The target is a ParB/Spo0J HTH domain-containing protein from Cyanophyceae, and the sequence used may represent just one domain. The binding site is largely helical, with adjoining loops, and the binder is a 119-residue nanobody (VHH).

Target sequence: MSWESFVSSRLPLLNLPDEVIEALRQGQIEYTKAQAIARLKDTQARQALLFEAIQENLSLKEILERIRLQRKPQEKPQSLKTLFKETSNRLQKAKFWDNPEKQQVLEKLLKQMEALLAEE

Starting nanobody: DVQLVESGGGLVQAGGSLRLSCAASGFTDSYHNMYWGRQAPGKGREWVSGINTKSGFTAYASSVKGRFTISRDNAKNTLYLQMNNLKPEDTALYYCARRYGRYSFSYYWGQGTQVTVSS

Computed backbone of the complex, before any changes:
Amino acid sequence: MSWESFVSSRLPLLNLPDEVIEALRQGQIEYTKAQAIARLKDTQARQALLFEAIQENLSLKEILERIRLQRKPQEKPQSLKTLFKETSNRLQKAKFWDNPEKQQVLEKLLKQMEALLAEE
Amino acid sequence: DVQLVESGGGLVQAGGSLRLSCAASGFTDSYHNMYWGRQAPGKGREWVSGINTKSGFTAYASSVKGRFTISRDNAKNTLYLQMNNLKPEDTALYYCARRYGRYSFSYYWGQGTQVTVSS
Repeated sequence: MSWESFVSSRLPLLNLPDEVIEALRQGQIEYTKAQAIARLKDTQARQALLFEAIQENLSLKEILERIRLQRKPQEKPQSLKTLFKETSNRLQKAKFWDNPEKQQVLEKLLKQMEALLAEE
Repeated sequence: DVQLVESGGGLVQAGGSLRLSCAASGFTDSYHNMYWGRQAPGKGREWVSGINTKSGFTAYASSVKGRFTISRDNAKNTLYLQMNNLKPEDTALYYCARRYGRYSFSYYWGQGTQVTVSS
């Protein structure tokens, strides 16, 4: 590979955000991942994603998925009702149903919820 | 109960220094990334700095690099932001933040502490 060919393949780096260039220069992230993150135009979101990608060693697929989710408006923090629904769905699929100790804890929680409903 | 409580803001002249604190409590998972952000009146939120509290790795926005230092005291579960050579454009509500977990796109936010830099 000639010096000119190496320089030409690296010229797009001059258009990357400064924080992305610095991460590349320090060897903290691969070029393809850096290019993907650089497409995110919201500076706050880009800097946060870059930090997470490095610290969590995110795959390119994970990075692209987070960029896709950033394009949709971030919802307000979940309501208690929404959190309950999502938690219930996860519990229904969890493997802990075969664990008697965890079943006892869940039964106690369900009784407390039933008692709350009856106070009306 | 998850809590993030910022303190240490105030009024300071340009060129001055402040140290912000963020007391964190109630986290039960092993997620280690924490952030400082800020929001000036009429502007969107700006990422300022991040730290991995396990590894100690830090990163800074270019606008504050060399002037601000993020650190933590894991024994006190407290995050710090040392702000030196403050400028009027650093005036903002400063808050600490943490994602709910590695896969969550939601964040816990503190209420923030006001920093005002007079010229």

All structures and outcomes here are computed predictions, untested by experiment. Numbering runs sequentially along each chain, without an antibody scheme. Each variant makes one replacement in the working design, meaning the best so far, and is compared with it.

## Variant 1: Y35A

Is a colleague justified in thinking that Y35A, in CDR1, weakens binding?

Result: Yes, predicted binding is poorer. Y35 rests against target F51 and E52 and hydrogen-bonds to the glutamate. Alanine offers neither ring nor hydroxyl, which probably explains why no reliable complex emerges. Tyrosine stays.

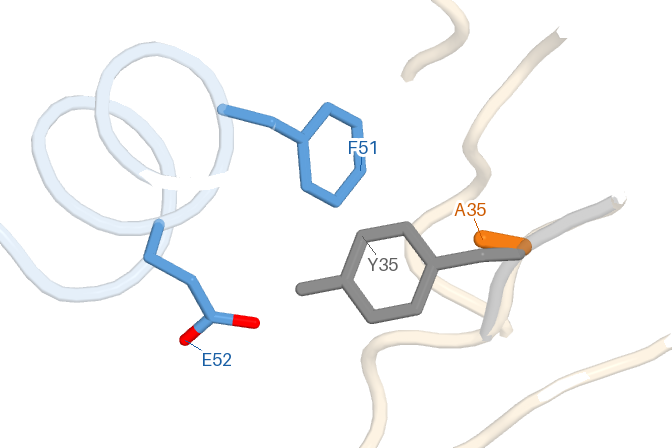
Y35A is overlaid on the earlier pose, with the old side chain gray, the new one orange, and target F51 and E52 blue. Here and below, any dashes link polar atoms that lie close in one sampled model; some don't hold up in repeat predictions, and the text doesn't count them.

## Variant 2: N33R

Does N33R, also in CDR1, strengthen or weaken the complex?

Result: It weakens the modelled complex. N33 fits against target F51, E52 and Q55 and hydrogen-bonds to E52 and E56. Arginine might seem suited to those glutamates, but the binder's placement becomes uncertain, perhaps because the side chain is too long. Asparagine is retained.

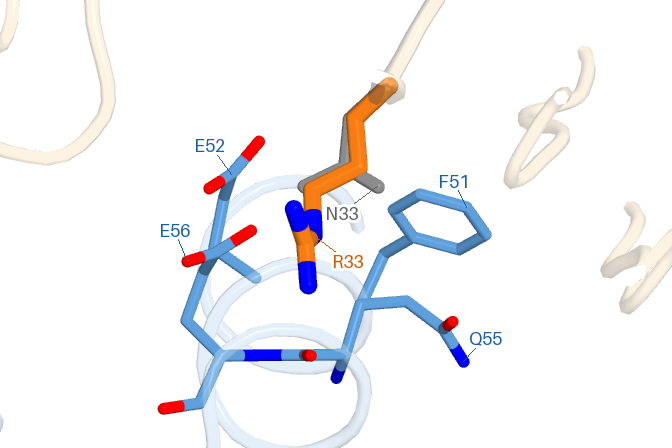
N33R is overlaid on the earlier pose beside target F51, E52, Q55 and E56.

## Variant 3: G50H

Is the G50H variant a weaker or stronger partner for the target?

Result: Weaker, the prediction suggests. G50 in CDR2 only grazes target F51. Histidine yields no dependable binding arrangement, so the space left by glycine may be needed to accommodate the target's ring. Glycine stays.

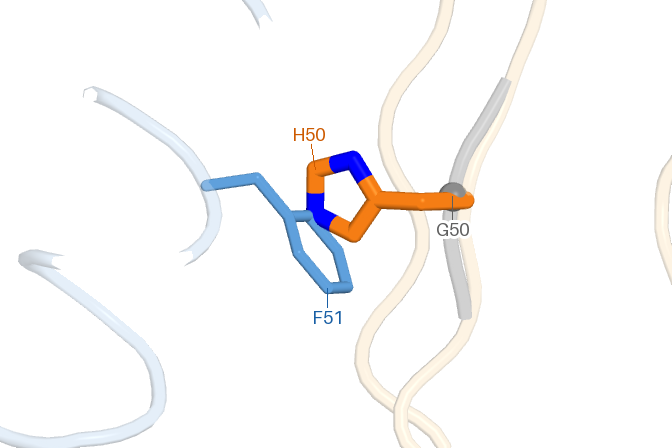
G50H is superimposed on the earlier pose near target F51.

## Variant 4: N52I

Should N52I be considered a gain-of-binding variant?

Result: No, it is predicted to lose binding. N52 in CDR2 lies against target Q55 and hydrogen-bonds to it. Isoleucine cannot reproduce that polar pairing, a plausible reason the complex can no longer be modelled with confidence. The replacement is dropped.

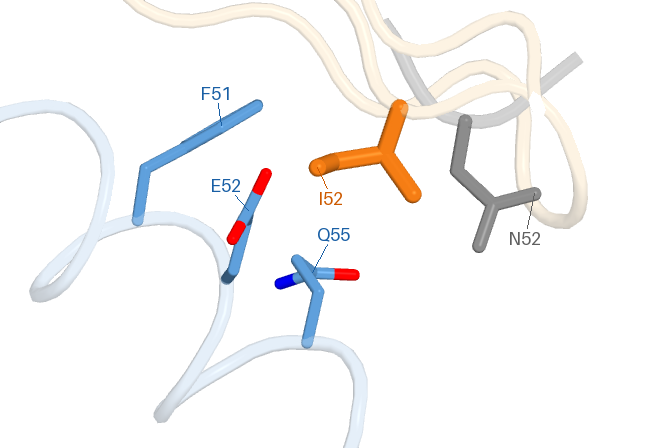
N52I is shown with target F51, E52 and Q55.

## Variant 5: S55R

How would you characterise the effect of S55R on binding?

Result: Neutral, with computed binding about the same. Binder S55 in CDR2 brushes target Q55, and arginine does no more. The position seems peripheral enough to accept extra length and charge without benefiting. Serine stays.

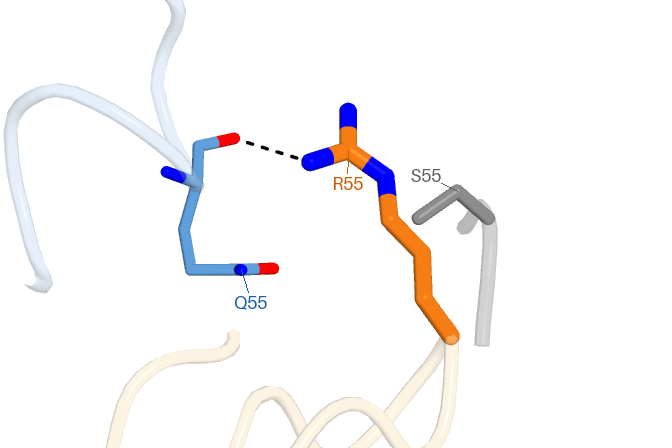
S55R appears beside target Q55.

## Variant 6: R102Y

Should you prioritize R102Y when choosing binders to make?

Result: Not particularly, as expected binding hardly changes. R102 in CDR3 forms salt bridges with target E56 and E62, plus hydrogen bonds to E56 and R66. Tyrosine keeps only the packing against target E56. Other contacts shift, and new ones, including a salt bridge from binder R99 to target E52, may compensate. Arginine is retained.

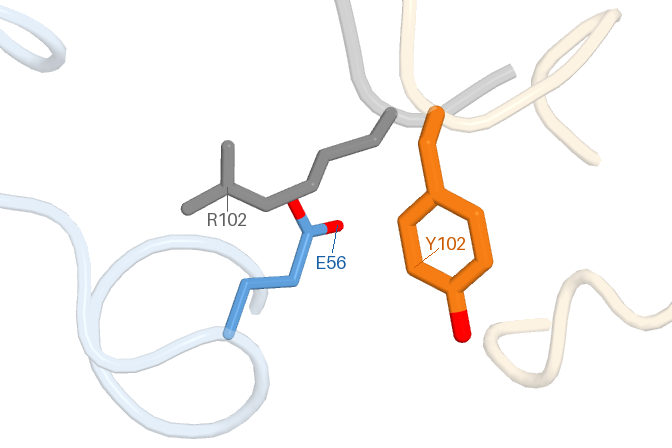
R102Y is shown near target E56, with the old binder laid onto the new pose.

## Variant 7: N52L

A colleague expects N52L to bind more poorly than the working design. Do you agree?

Result: Yes, the prediction supports your colleague. Leucine resembles asparagine in shape but cannot hydrogen-bond to target Q55, and no convincing complex results. Together with N52I, this suggests that the amide matters. Asparagine stays.

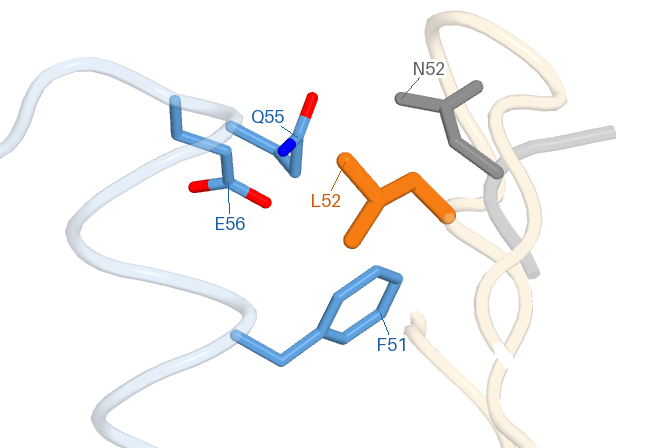
N52L is shown with target F51, Q55 and E56.

## Variant 8: G50F

Does G50F tighten or loosen the association with the target?

Result: It is predicted to loosen it. Phenylalanine could in principle stack with target F51, which glycine scarcely reaches, yet the binder finds no reliable placement. As with histidine, crowding is a likely cause. The replacement is set aside.

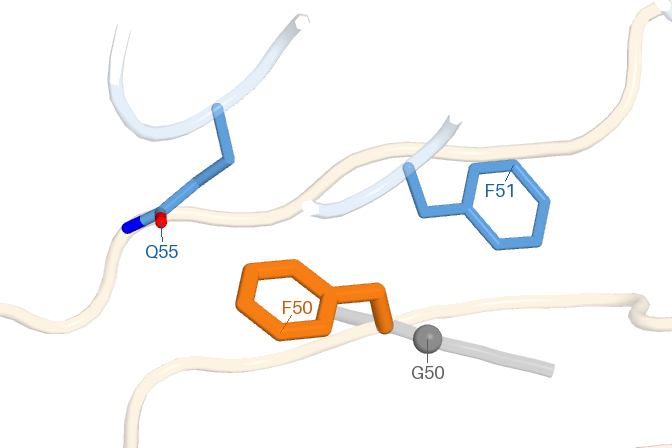
G50F appears with target F51 and Q55.

## Variant 9: Y103L

Does Y103L make the nanobody a weaker or stronger partner?

Result: Apparently neither, as modelled. Y103 in CDR3 skims target E62 and R66, whereas leucine skims target R90. Nearby, binder F105 and S106 gain contacts, while binder F57 loses target Q28. Neither side chain at position 103 seems to contribute much directly, and tyrosine stays.

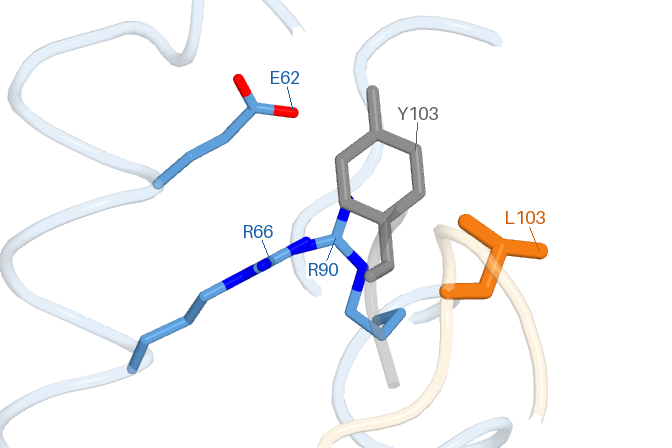
Y103L is shown with target E62, R66 and R90.

## Variant 10: F105H

Does F105H count as a gain-of-binding variant?

Result: Yes, and the predicted gain is large. F105 in CDR3 has no persistent target contact, whereas histidine settles against target L69. Binder R99 gains a salt bridge to target E52 and packing against R66. Binder Y31 switches its hydrogen bond from target E52 to E56, while binder N33 loses its bond to E52 and F57 leaves target Q28.

The smaller, polar ring may suit this partly polar surface and help seat the whole loop. F105H enters the working design.

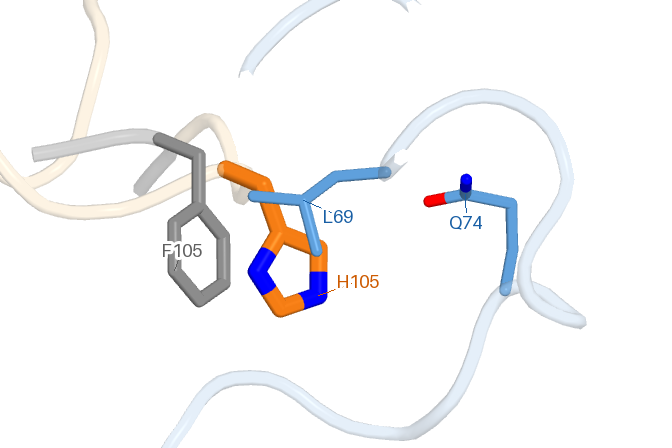
F105H appears beside target L69 and Q74.

## Variant 11: S30D

What effect does S30D have on binding?

Result: An unfavourable one, as computed binding suffers. Neither serine nor aspartate at this CDR1 position holds a target contact, and binder W109 even gains packing against target P77. The contacts do not explain the loss, though added negative charge may suit this glutamate-rich site poorly. Serine stays.

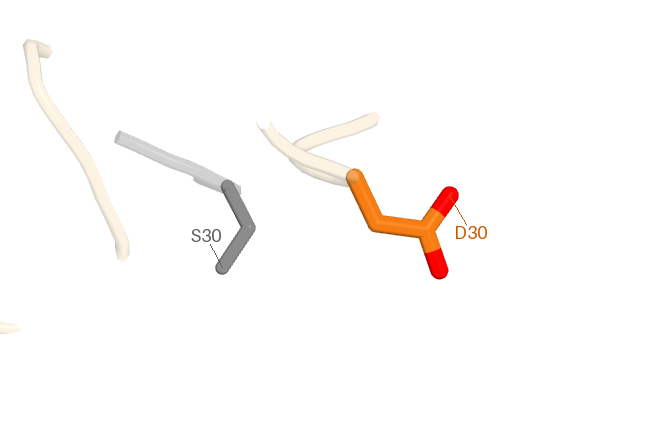
S30D is shown with no target residue close enough to draw.

## Variant 12: G101S

Does G101S deserve priority among binders to make?

Result: There is no particular reason, since predicted binding is comparable. Neither residue at this CDR3 position steadily engages the target. Binder R99 gains packing against target E52, perhaps offsetting hydrogen bonds lost from binder Y100 and Y103 to target Q78 and R90. Glycine is retained.

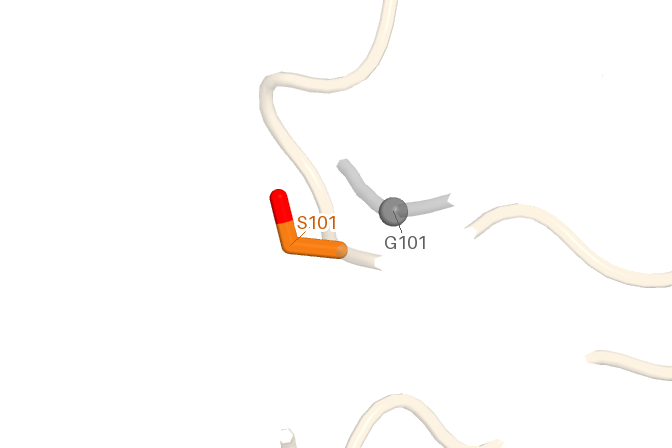
G101S is shown without target residues, none being near enough.

## Variant 13: Y100E

Is it true, as a colleague suspects, that Y100E binds less well than the working design?

Result: Yes, it is predicted to bind far less well. Y100 in CDR3 lies against target Q78 and hydrogen-bonds to its backbone, while glutamate makes no lasting contact. Losing the ring and bringing another acid toward an acidic surface could both contribute. Tyrosine stays.

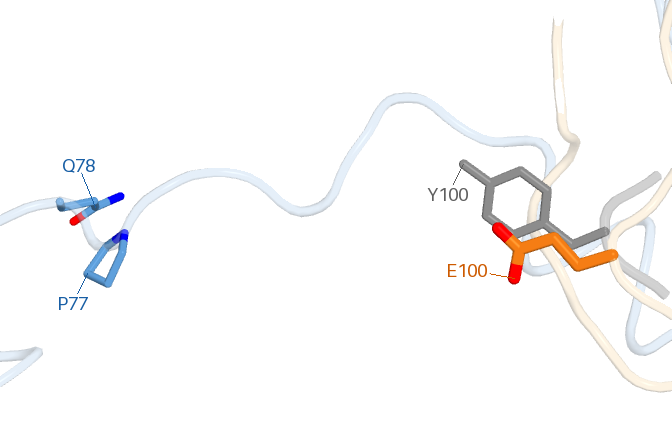
Y100E appears with target P77 and Q78.

## Variant 14: S106G

Is the complex strengthened or weakened by S106G?

Result: Strengthened, according to the prediction. S106 in CDR3 has no stable target contact, and glycine only brushes target Q74. However, binder Y100 trades its hydrogen bond to target Q78 for bonds to Q74 and the E75 backbone. Binder R99 exchanges its salt bridge with target E52 for packing.

Glycine's small size and backbone freedom may let CDR3 fit the target's loop more closely. S106G joins F105H in the working design.

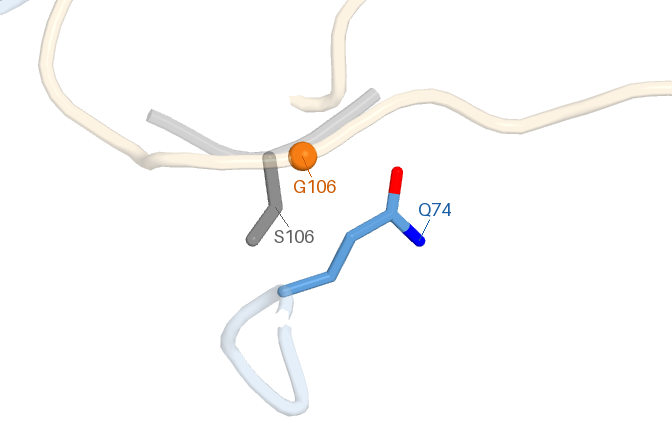
S106G is shown beside target Q74.

## Variant 15: N52L

With F105H and S106G in place, is the N52L variant a weaker or stronger partner?

Result: Much weaker, as modelled. Leucine again removes the amide that bonds to target Q55, and the binding geometry becomes uncertain. The changes in CDR3 apparently cannot make up for this loss in CDR2. Asparagine stays.

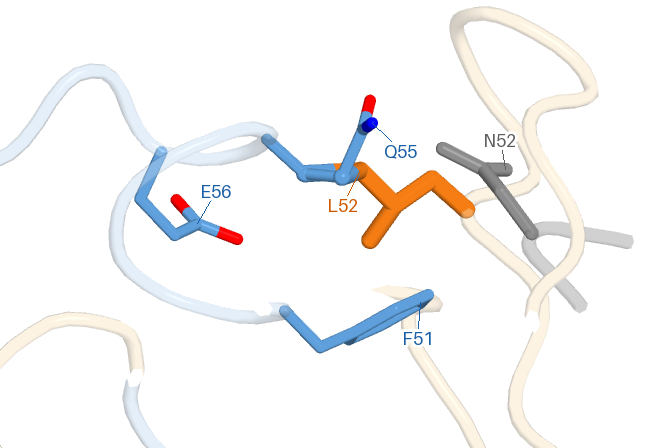
N52L appears with target F51, Q55 and E56.

## Variant 16: Y103R

Should Y103R be classed as a gain of binding?

Result: No, its predicted effect is neutral. Y103 now lightly touches target E62 and E86, and arginine secures neither despite its complementary charge. Binder Y100 loses its hydrogen bonds to target Q74 and E75, possibly balanced by binder Y31 and N33 bonding to target E52 again. Tyrosine is retained.

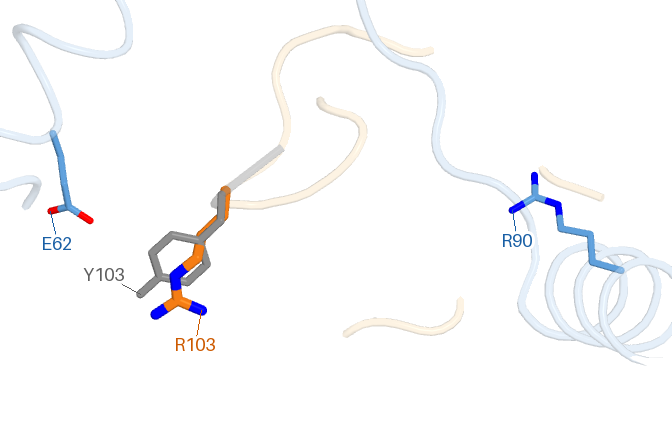
Y103R is shown with target E62 and R90.

## Variant 17: G50M

How would you describe the effect of G50M?

Result: Strongly unfavourable for computed binding. Where glycine just reaches target F51, methionine leaves no trustworthy model of the complex. A flexible chain fails here as both rings did, which points to a lack of room. Glycine stays.

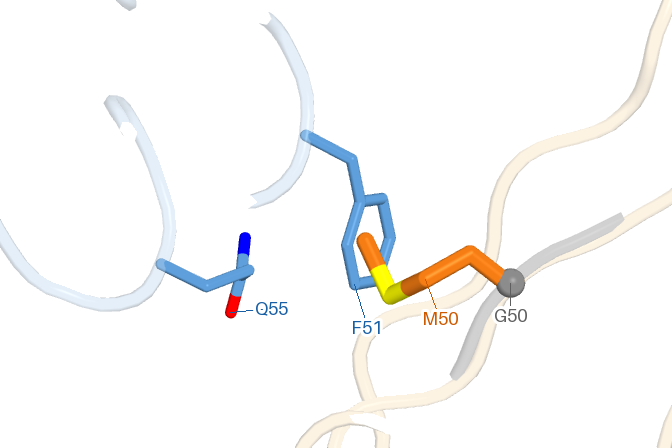
G50M is overlaid on the earlier pose near target F51 and Q55.

## Variant 18: S104D

Would you put S104D high among binders to make?

Result: No, expected binding falls. S104 in CDR3 sits just within reach of target E75, and aspartate loses that contact. Binder Y100 loses its bonds to target Q74 and E75, and binder R102 leaves target L58, although R99 regains its salt bridge. Repulsion from target E75 may displace the loop. Serine stays.

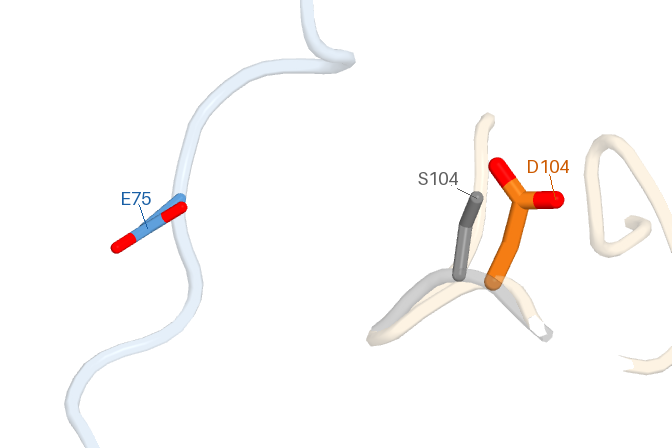
S104D appears beside target E75.

## Variant 19: F57S

A colleague thinks F57S binds more poorly than the working design. What is your opinion?

Result: Predicted binding is comparable. F57 in CDR2 rests against target F51 and Q55, whereas serine hydrogen-bonds to Q55. Binder R99 regains its salt bridge to target E52, while binder R102 leaves target L58. The polar gains may offset the lost packing. Phenylalanine is retained.

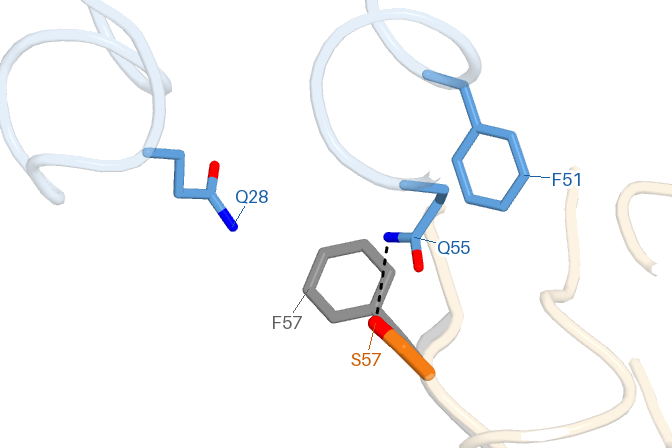
F57S is shown with target Q28, F51 and Q55.

## The final design

The best design overall is F105H/S106G. It is predicted to bind far better than the starting nanobody, with moderate confidence in the modelled interface.

Final sequence: DVQLVESGGGLVQAGGSLRLSCAASGFTDSYHNMYWGRQAPGKGREWVSGINTKSGFTAYASSVKGRFTISRDNAKNTLYLQMNNLKPEDTALYYCARRYGRYSHGYYWGQGTQVTVSS

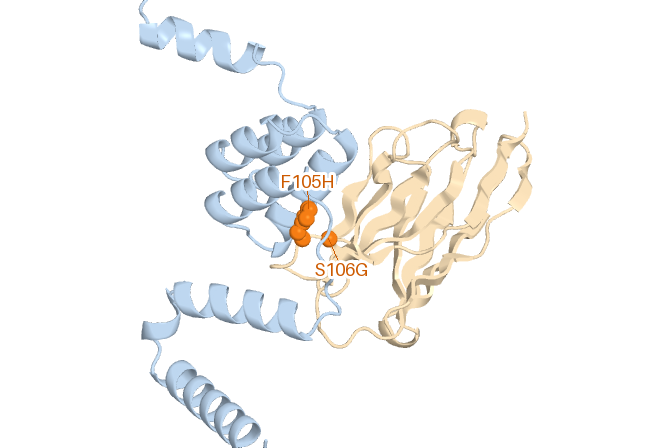
The final complex shows the target in pale blue and the binder in pale orange, with orange spheres marking F105H/S106G.

## What this target wants

The predictions favor a close fit around target F51, supplied by binder N33, Y35, W47, F57 and A59, although W47 and A59 were never varied. Keep tyrosine at binder position 35 to bond with target E52, and compact amides at 33 and 52 to meet target E56 and Q55. Keep glycine at 50, where every bulky replacement fares worse.

In CDR3, they favor histidine at 105, which in the final model lies along target L69, K72, Q74 and E75 and hydrogen-bonds to the backbone there. Glycine at 106 seems to help the loop fit, with tyrosine at 100 bonding to target Q74 and E75. Binder positions 55, 57, 101, 102 and 103 tolerate the replacements tried without improving.

For predicted binding, avoid truncating Y35, placing arginine at 33, adding bulk at 50, making 52 hydrophobic, or introducing acidic side chains at binder positions 30, 100 and 104.